The target is a DUF2188 domain-containing protein from Actinomycetes.

Target sequence: MTVTRTRFTERRAPCGKLRGGEHYETRDDQGLTSDQMLFDCGCKVSREEYHDGSVEHIAVRHDGRLVSHETIGEHGA

Starting nanobody, numbered sequentially along the chain: QWQLVESGGGLVQAGGSLRLSCTASGFDENKINSGWYRQTAGNEREWVAWISKDQANSYADSVKGRFTISRDNAKNTVYLQMNSLKPEDTAVYYCAAITHRARNDNGDAYWGQGTPVTVSS

A model of the two together, with the target as the first chain:
Amino acid sequence: MTVTRTRFTERRAPCGKLRGGEHYETRDDQGLTSDQMLFDCGCKVSREEYHDGSVEHIAVRHDGRLVSHETIGEHGA
Amino acid sequence: QWQLVESGGGLVQAGGSLRLSCTASGFDENKINSGWYRQTAGNEREWVAWISKDQANSYADSVKGRFTISRDNAKNTVYLQMNSLKPEDTAVYYCAAITHRARNDNGDAYWGQGTPVTVSS
């Protein structure tokens, strides 16, 4: 498993404002990736791959409100 | 069937400590993103801490160095250890979970009922 952490200075957060934050990319032993962007305001955007071929995308505001949740593939088709 | 049960809140003096627990039941083999939020009267609920499956924990600036989030996978429980508590930490604390690849009647996120924490000066 590998973990890569990268700082970004300006991206549009789920709350609509431009914010800096951290991007975490992890890759497990089977090659599946997870991308998580944690904005300084507390907003979060994540993308996760699963073994059944599906890909999940989640966007959450800093107040915990779910802005989007999409699954593409076996469960999202 | 899907439940988040929060516990550990209460009244504590400034400088004290509390540990909040959030136990999840009814979730299956799906990964769960977990976090803590808090809310005071008249304000939006605010993020406090996240824990990822990859041990990447993150915290709001206001609690860094004082609060620690952790997980016990065997018990399906997420903890928030709150040290050096201040009166401004007074709030209702909510555990949140976003279940993967499943939907519920209330959308895609689950919330506990909240556990109140009062920090007296």
């Amino acid at each position: 498993m590998t973990v890569t952490r990268t700082r970004f200075t300006e991206r549009r957060a789920p709350c609509g404002k431009l914010r800096g934050g951290e991007h975490y990319e992890t890759r497990d032993d089977q090659g599946l990736t997870s991308d998580q962007m944690l904005f300084d305001c507390g907003c979060k955007v994540s993308r996760e791959e699963y073994h059944d071929g599906s890909v999940e995308h989640i966007a959450v505001r800093h107040d915990g409100r779910l802005v989007s949740h999409e699954t593409i593939g076996e469960h999202g088709a | 069937q899907w439940q988040l049960v929060e516990s550990g809140g209460g009244l504590v003096q400034a400088g004290g400590s509390l540990r909040l627990s959030c136990t999840a039941s009814g979730f299956d083999e799906n990964k769960i993103n977990s976090g803590w939020y808090r809310q005071t009267a008249g304000n939006e609920r605010e993020w406090v801490a996240w824990i990822s499956k990859d041990q990447a924990n993150s915290y709001a600036d206001s609690v860094k160095g004082r609060f620690t989030i952790s997980r016990d996978n065997a018990k399906n429980t997420v903890y928030l250890q709150m040290n050096s508590l201040k009166p401004e930490d007074t709030a209702v604390y909510y555990c949140a979970a976003i279940t993967h690849r499943a939907r519920n009647d209330n959308g895609d996120a689950y919330w506990g009922q909240g556990t109140p924490v009062t920090v007296s000066s």

Every structure and binding outcome described here is a computational prediction, not a measurement.

## Step 1: Lys31 and His100

The binder receives isoleucine in place of Lys31 and tyrosine in place of His100. Both original residues rest against target Tyr50, and His100, in CDR3, also hydrogen-bonds to it and contacts target Glu56. With these mutations, the binder is predicted to bind less avidly than the parent sequence, which is retained. No reliable pose emerges, and the two effects cannot be separated.

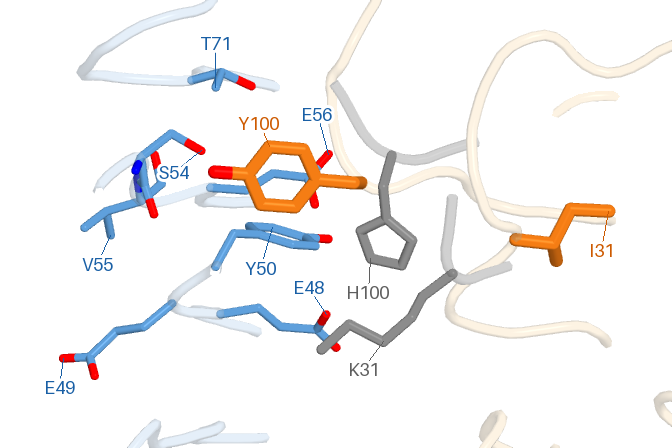
Tyrosine at 100 and isoleucine at 31 are overlaid on the parent pose, with old side chains gray, new ones orange, and target residues, including Tyr50 and Glu56, blue. In every panel, a dashed line is a polar contact in that particular model; only those that persist from model to model count as bonds in the text.

## Step 2: Trp50 and Ser58

This CDR2 variant has alanine in place of Trp50, which lies against target Lys44, and tryptophan in place of Ser58, which grazes target Leu38. Its predicted binding is weaker than that of the parent sequence, and it is set aside. It cannot be placed confidently on the target; lost aromatic packing, crowding at position 58, or both could be responsible.

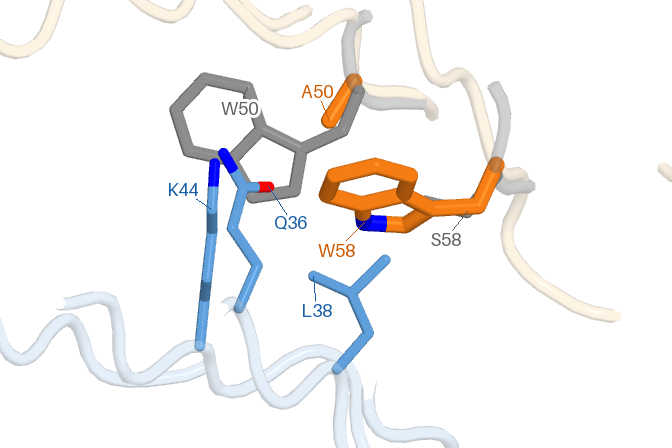
Alanine at 50 and tryptophan at 58 are overlaid on the parent pose near target Gln36, Leu38 and Lys44.

## Step 3: Asp108

Lysine in place of Asp108 reverses the charge of a CDR3 residue that contacts and hydrogen-bonds to target His69. The variant is expected to bind about as strongly, so the parent sequence stands. Lys108 only brushes target Leu66, while binder Glu44 gains a hydrogen bond to target His62. The aspartate's contact appears dispensable.

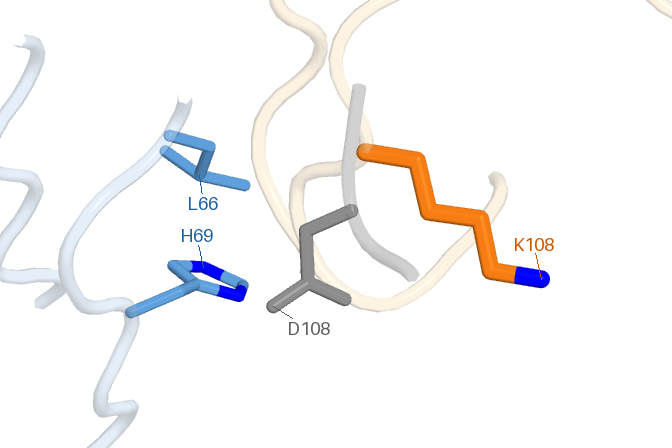
Lysine in place of Asp108 is shown with target Leu66 and His69.

## Step 4: Arg101

The mutation is glutamine in place of Arg101, a CDR3 residue that contacts target Tyr50, forms a salt bridge with target Asp52 and makes a backbone hydrogen bond to target Glu56. The modelled interaction is essentially undisturbed in strength, and the parent sequence is kept. Gln101 scarcely reaches target Glu56; binder Lys53 loses its salt bridge to target Glu48, and binder Glu44 settles against target Asp63. The arginine's contacts may contribute less than their appearance suggests.

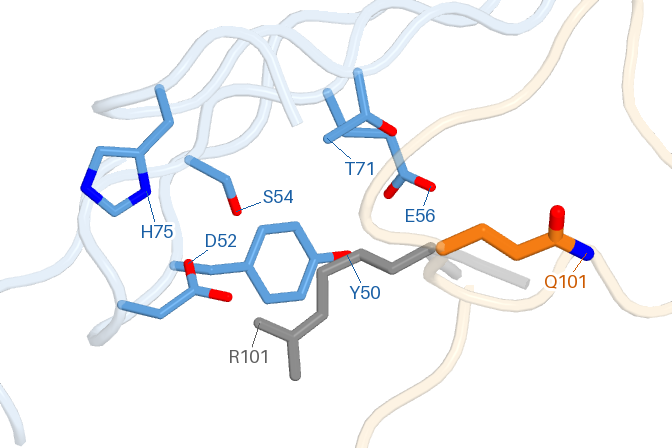
Glutamine in place of Arg101 is shown with target Tyr50, Asp52 and Glu56.

## Step 5: Ser58 and Ile98

Glycine in place of Ser58 is paired with proline in place of Ile98. The serine lightly touches target Leu38, and the CDR3 isoleucine packs against target Ile58. Carrying both, the binder is predicted to bind worse than the parent sequence, and neither is kept. No dependable pose results. Proline may distort CDR3 and reduce hydrophobic contact, though glycine could also contribute.

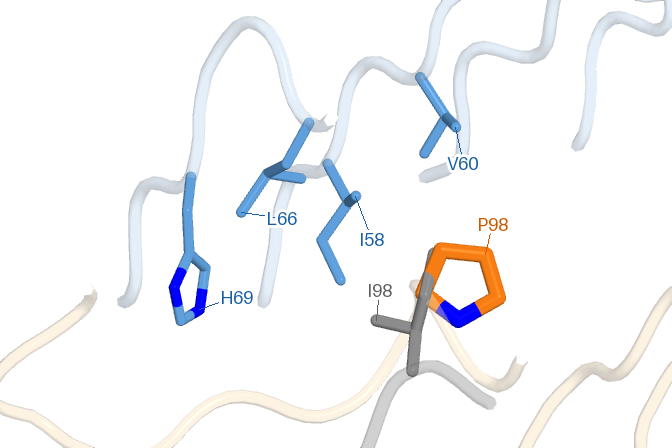
Proline in place of Ile98 is shown with target Ile58, Val60, Leu66 and His69.

## Step 6: Ser58

Aspartate in place of Ser58 puts a charge at the edge of target Leu38. With this mutation, the binder is expected to bind less avidly, and the parent sequence remains. The pose is uncertain, but a carboxylate is plausibly costly to strip of water beside a hydrophobic side chain.

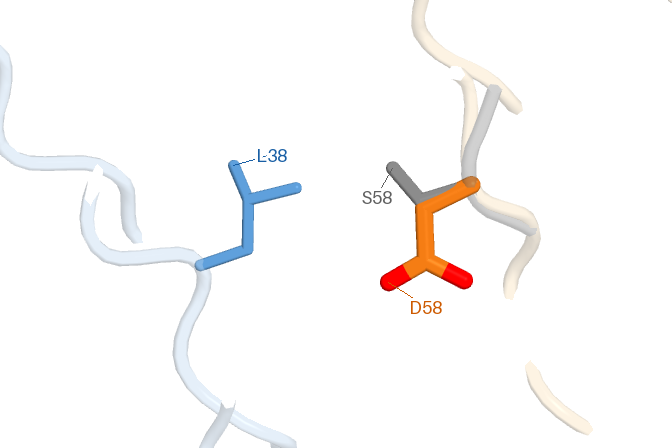
Aspartate in place of Ser58 is overlaid on the parent pose beside target Leu38.

## Step 7: Asp108

This variant has proline in place of Asp108, the partner of target His69. Its computed binding is weaker than that of the parent sequence, and it is dropped. No pose is well defined. Since lysine is tolerated here, the likelier cause is proline's constraint on the backbone rather than the missing negative charge.

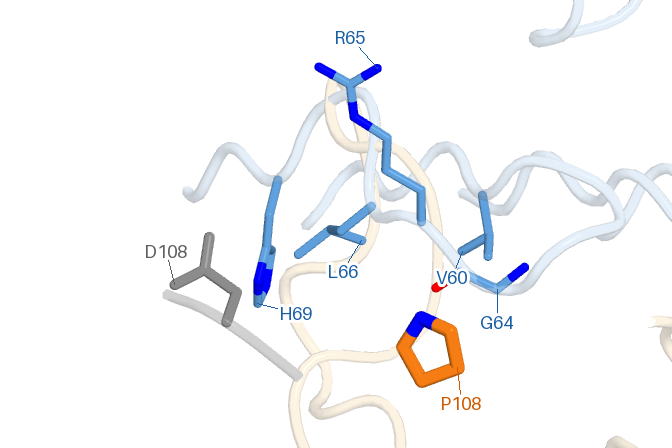
Proline in place of Asp108 is overlaid on the parent pose near target Leu66 and His69.

## Step 8: Lys53 and Ser58

CDR2 takes glycine in place of Lys53, which forms a salt bridge with target Glu48, and valine in place of Ser58, which skims target Leu38. The variant is predicted to bind more strongly and becomes the parent sequence. Val58 nestles against target Tyr24 and Leu38, while Gly53 hardly meets target Glu48. Binder Glu44 gains contacts with target His62 and Asp63, and binder Asp54 approaches the like-charged target Asp28. A compact nonpolar residue probably suits position 58, although neither mutation is tested alone.

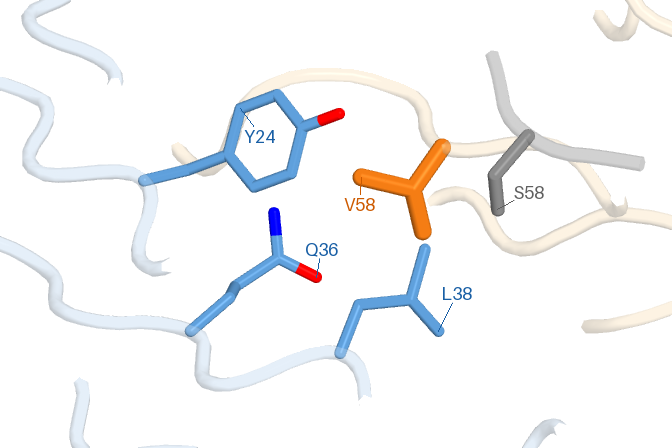
Valine in place of Ser58 is shown with target Tyr24, Gln36 and Leu38.

## Step 9: Trp50

Tyrosine in place of Trp50 changes the ring lying against target Lys44. The modelled interaction is undermined, so tryptophan stays. Tyr50 of the binder still meets that lysine, and binder Gln55 gains a hydrogen bond to the backbone of target Asp35. These contacts do not explain the decline; the larger indole may simply cover the lysine better.

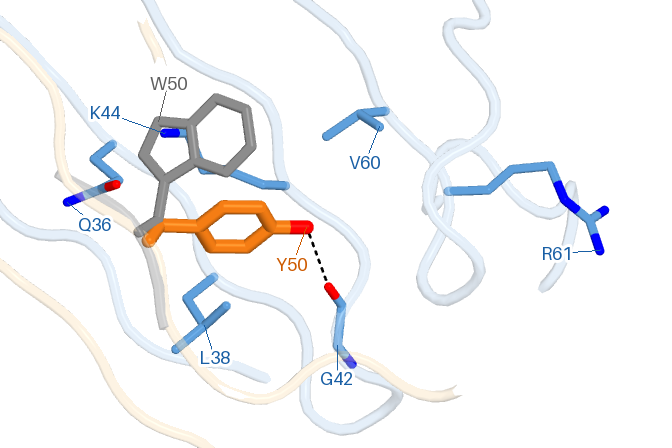
Tyrosine in place of Trp50 is shown with target Leu38, Lys44 and Val60.

## Step 10: Gln55

Asparagine in place of Gln55 shortens a CDR2 side chain that rests on target Ser34 and Gln36. Carrying it, the binder is predicted to bind far worse than the parent sequence, which is retained. Asn55 makes no stable contact. Binder Ala56 loses its backbone hydrogen bond to target Gln36, and binder Glu44 its packing against target Asp63. Glutamine's extra methylene apparently provides the reach needed to seat the loop.

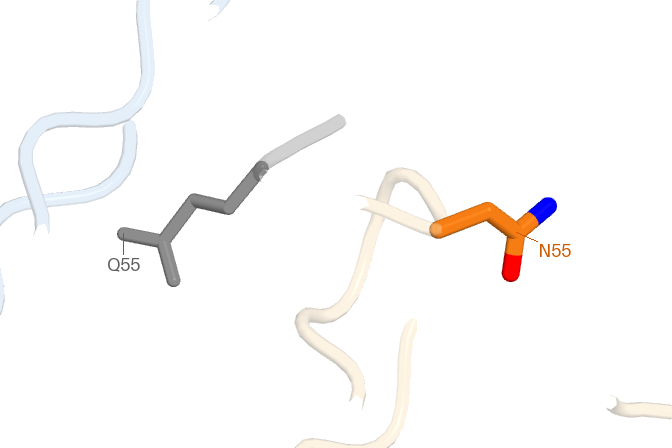
Asparagine in place of Gln55 is shown with the parent overlaid on the new pose and no target residue near enough to draw.

## Step 11: Arg101

Tyrosine is introduced in place of Arg101, which in the current parent sequence only grazes target Thr71. With tyrosine, the binder is expected to bind more avidly, and the mutation is carried forward. Tyr101 lies against target Thr71 and His75 and hydrogen-bonds to the backbone of target Glu74. Binder Lys31 gains a salt bridge with target Asp52, and binder Gly53 and Gln55 engage target Glu48. The ring probably supplies packing that neither arginine nor glutamine offers.

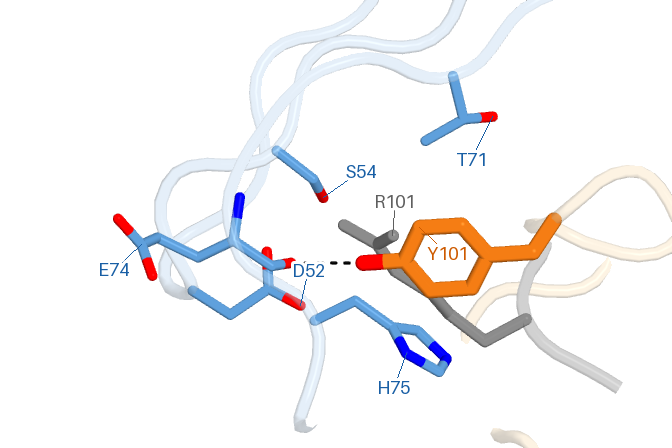
Tyrosine in place of Arg101 is shown with target Thr71, Glu74 and His75.

## Step 12: Asn33 and Trp50

This variant combines tyrosine in place of Asn33 with asparagine in place of Trp50. Asn33, in CDR1, hydrogen-bonds to target Glu56 and contacts target Ile58, while Trp50 covers target Lys44. Predicted binding is far weaker than that of the parent sequence, and the pair is discarded. Without a reliable pose, crowding at 33 and lost packing at 50 both remain possible causes.

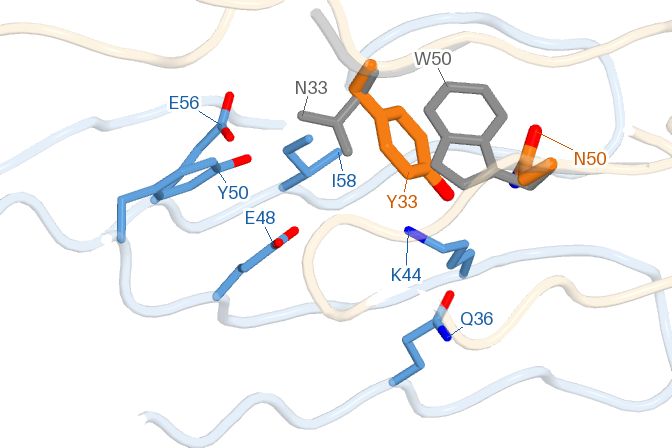
Tyrosine at 33 and asparagine at 50 are overlaid on the parent pose near target Lys44, Glu56 and Ile58.

## Step 13: Asn33 and His100

Arginine in place of Asn33, the neighbour of target Glu56 and Ile58, accompanies leucine in place of His100. The histidine now packs among target Tyr50, Glu56 and Thr71, hydrogen-bonding to target Ser54 and Glu56 and, through its backbone, to Thr71. The variant is predicted to bind far less strongly and is not kept. Its placement is unresolved, but either mutation could disrupt the bonding around target Glu56.

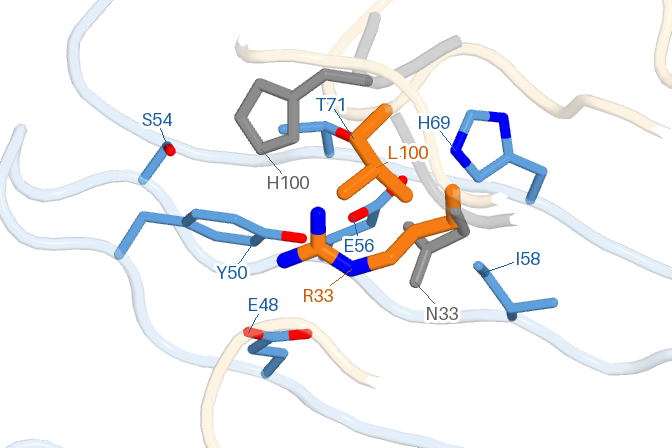
Arginine at 33 and leucine at 100 are overlaid on the parent pose near target Tyr50, Glu56 and Ile58.

## Step 14: His100

Leucine in place of His100 is now tested alone, amid the same contacts with target Tyr50, Ser54, Glu56 and Thr71. Owing to this mutation, the modelled interaction is severely undermined, and histidine stays. Leu100 makes only glancing contacts. Binder Thr99 loses its backbone hydrogen bond to target His69, and binder Tyr101 its packing on target Thr71. The flat, hydrogen-bonding imidazole thus seems to anchor this stretch of CDR3.

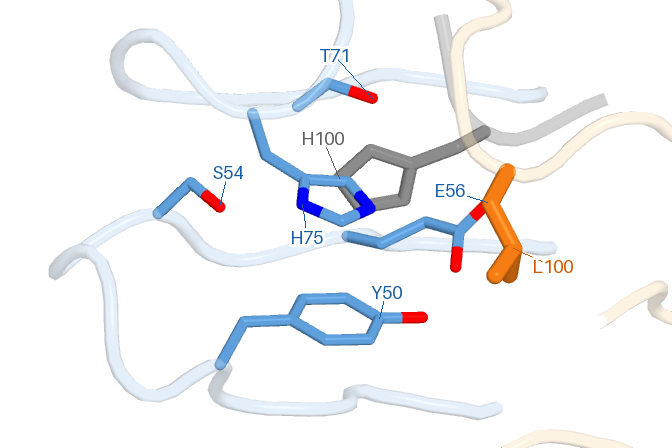
Leucine in place of His100 is shown with target Tyr50, Ser54, Glu56 and Thr71.

## Step 15: Lys31 and Asp54

The mutations are histidine in place of Lys31 and serine in place of Asp54. Lys31 contacts target Tyr50 and pairs with target Asp52; Asp54 sits near target Asp28 and makes a backbone hydrogen bond to target Glu48. Carrying both, the binder is predicted to bind like the parent sequence, which stands. His31 retains both partners, with a hydrogen bond replacing the salt bridge, and Ser54 bonds to target Glu48 and touches target Tyr50. Relief of charge repulsion may be offset by contacts lost at binder Gly53 and Gln55.

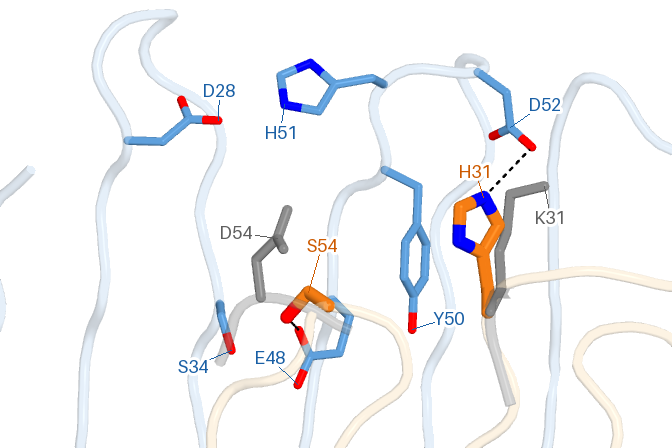
Histidine at 31 and serine at 54 are shown with target Asp28, Glu48, Tyr50 and Asp52.

## Step 16: Asn33 and Ala56

Arginine in place of Asn33 is combined with serine in place of Ala56. Asn33 engages target Glu56 and Ile58, while Ala56 touches target Val3 and bonds through its backbone to target Gln36. With this pair, the binder is expected to bind far less avidly, and the parent sequence is unchanged. No trustworthy pose is obtained. Every variant with a bulky residue at 33 fares poorly, suggesting limited room, though each carries a second mutation.

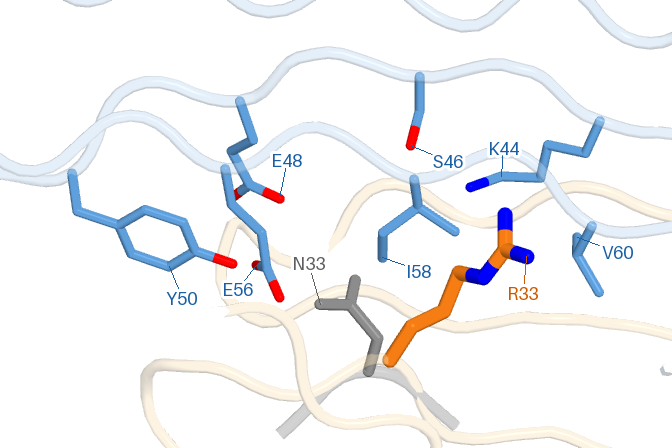
Arginine in place of Asn33 is overlaid on the parent pose near target Glu48, Glu56 and Ile58.

## Step 17: Asp54 and Thr99

This variant has threonine in place of Asp54, which lies near target Asp28, and proline in place of Thr99. The original residues make backbone hydrogen bonds to target Glu48 and His69, respectively. Predicted binding is stronger than that of the parent sequence, and both mutations are kept. Thr54 hydrogen-bonds to target Glu48 and packs against it and target Tyr50. Pro99 makes little contact, but binder Arg103 now engages target His69, and binder Lys64 bonds to target Tyr24, while binder Trp47, Gly53 and Gln55 give up some contacts. Removing the charge at 54 and stiffening CDR3 may both help; their contributions are not isolated.

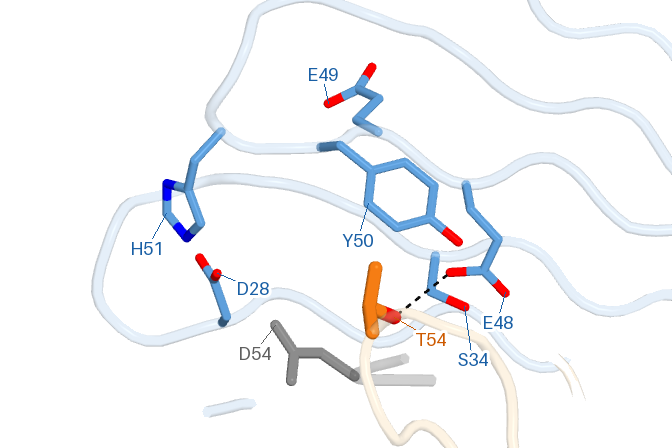
Threonine in place of Asp54 is shown with target Asp28, Glu48 and Tyr50.

## What the predictions favor

The best design overall comes from step 17 and is predicted to bind far better than the start. It carries Gly53, Thr54, Val58, Pro99 and Tyr101.

Final sequence: QWQLVESGGGLVQAGGSLRLSCTASGFDENKINSGWYRQTAGNEREWVAWISGTQANVYADSVKGRFTISRDNAKNTVYLQMNSLKPEDTAVYYCAAIPHYARNDNGDAYWGQGTPVTVSS

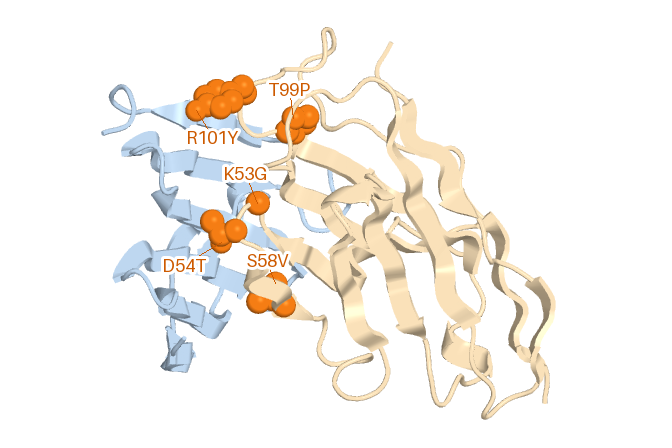
The final complex is shown with the target pale blue, the binder pale orange and side chains that differ from the start as orange spheres.

The predictions favor a binder that meets the target's exposed strand residues with closely fitted polar groups. Single mutations give the clearest support to histidine at 100, bonded to target Ser54 and Glu56, and to glutamine at 55, although its contacts shift between models. They also support large aromatic rings: tryptophan at 50 over target Lys44, and tyrosine at 101, which in the final complex rests on target Thr71 and bonds to target Asp52.

On the weaker evidence of paired mutations, the predictions favor asparagine at 33 beside target Glu56, isoleucine at 98 against target Ile58, valine at 58 against target Tyr24 and Leu38, and neutral threonine at 54 among the target's acidic residues. Binder framework residues Tyr37, Glu44, Arg45, Trp47 and Trp111 hold the target loop from Arg61 to Gly64, but their importance is untested.

The predictions disfavor leucine at 100, a shorter side chain at 55, a smaller ring at 50, negative charge at 58 and, less certainly, bulk at 33. Proline depends on position: it is accommodated at 99, unfavorable at 108 and suspect at 98. The starting salt bridges from positions 53 and 101 appear expendable, suggesting that close packing and well-placed hydrogen bonds matter more on this surface than charge pairing.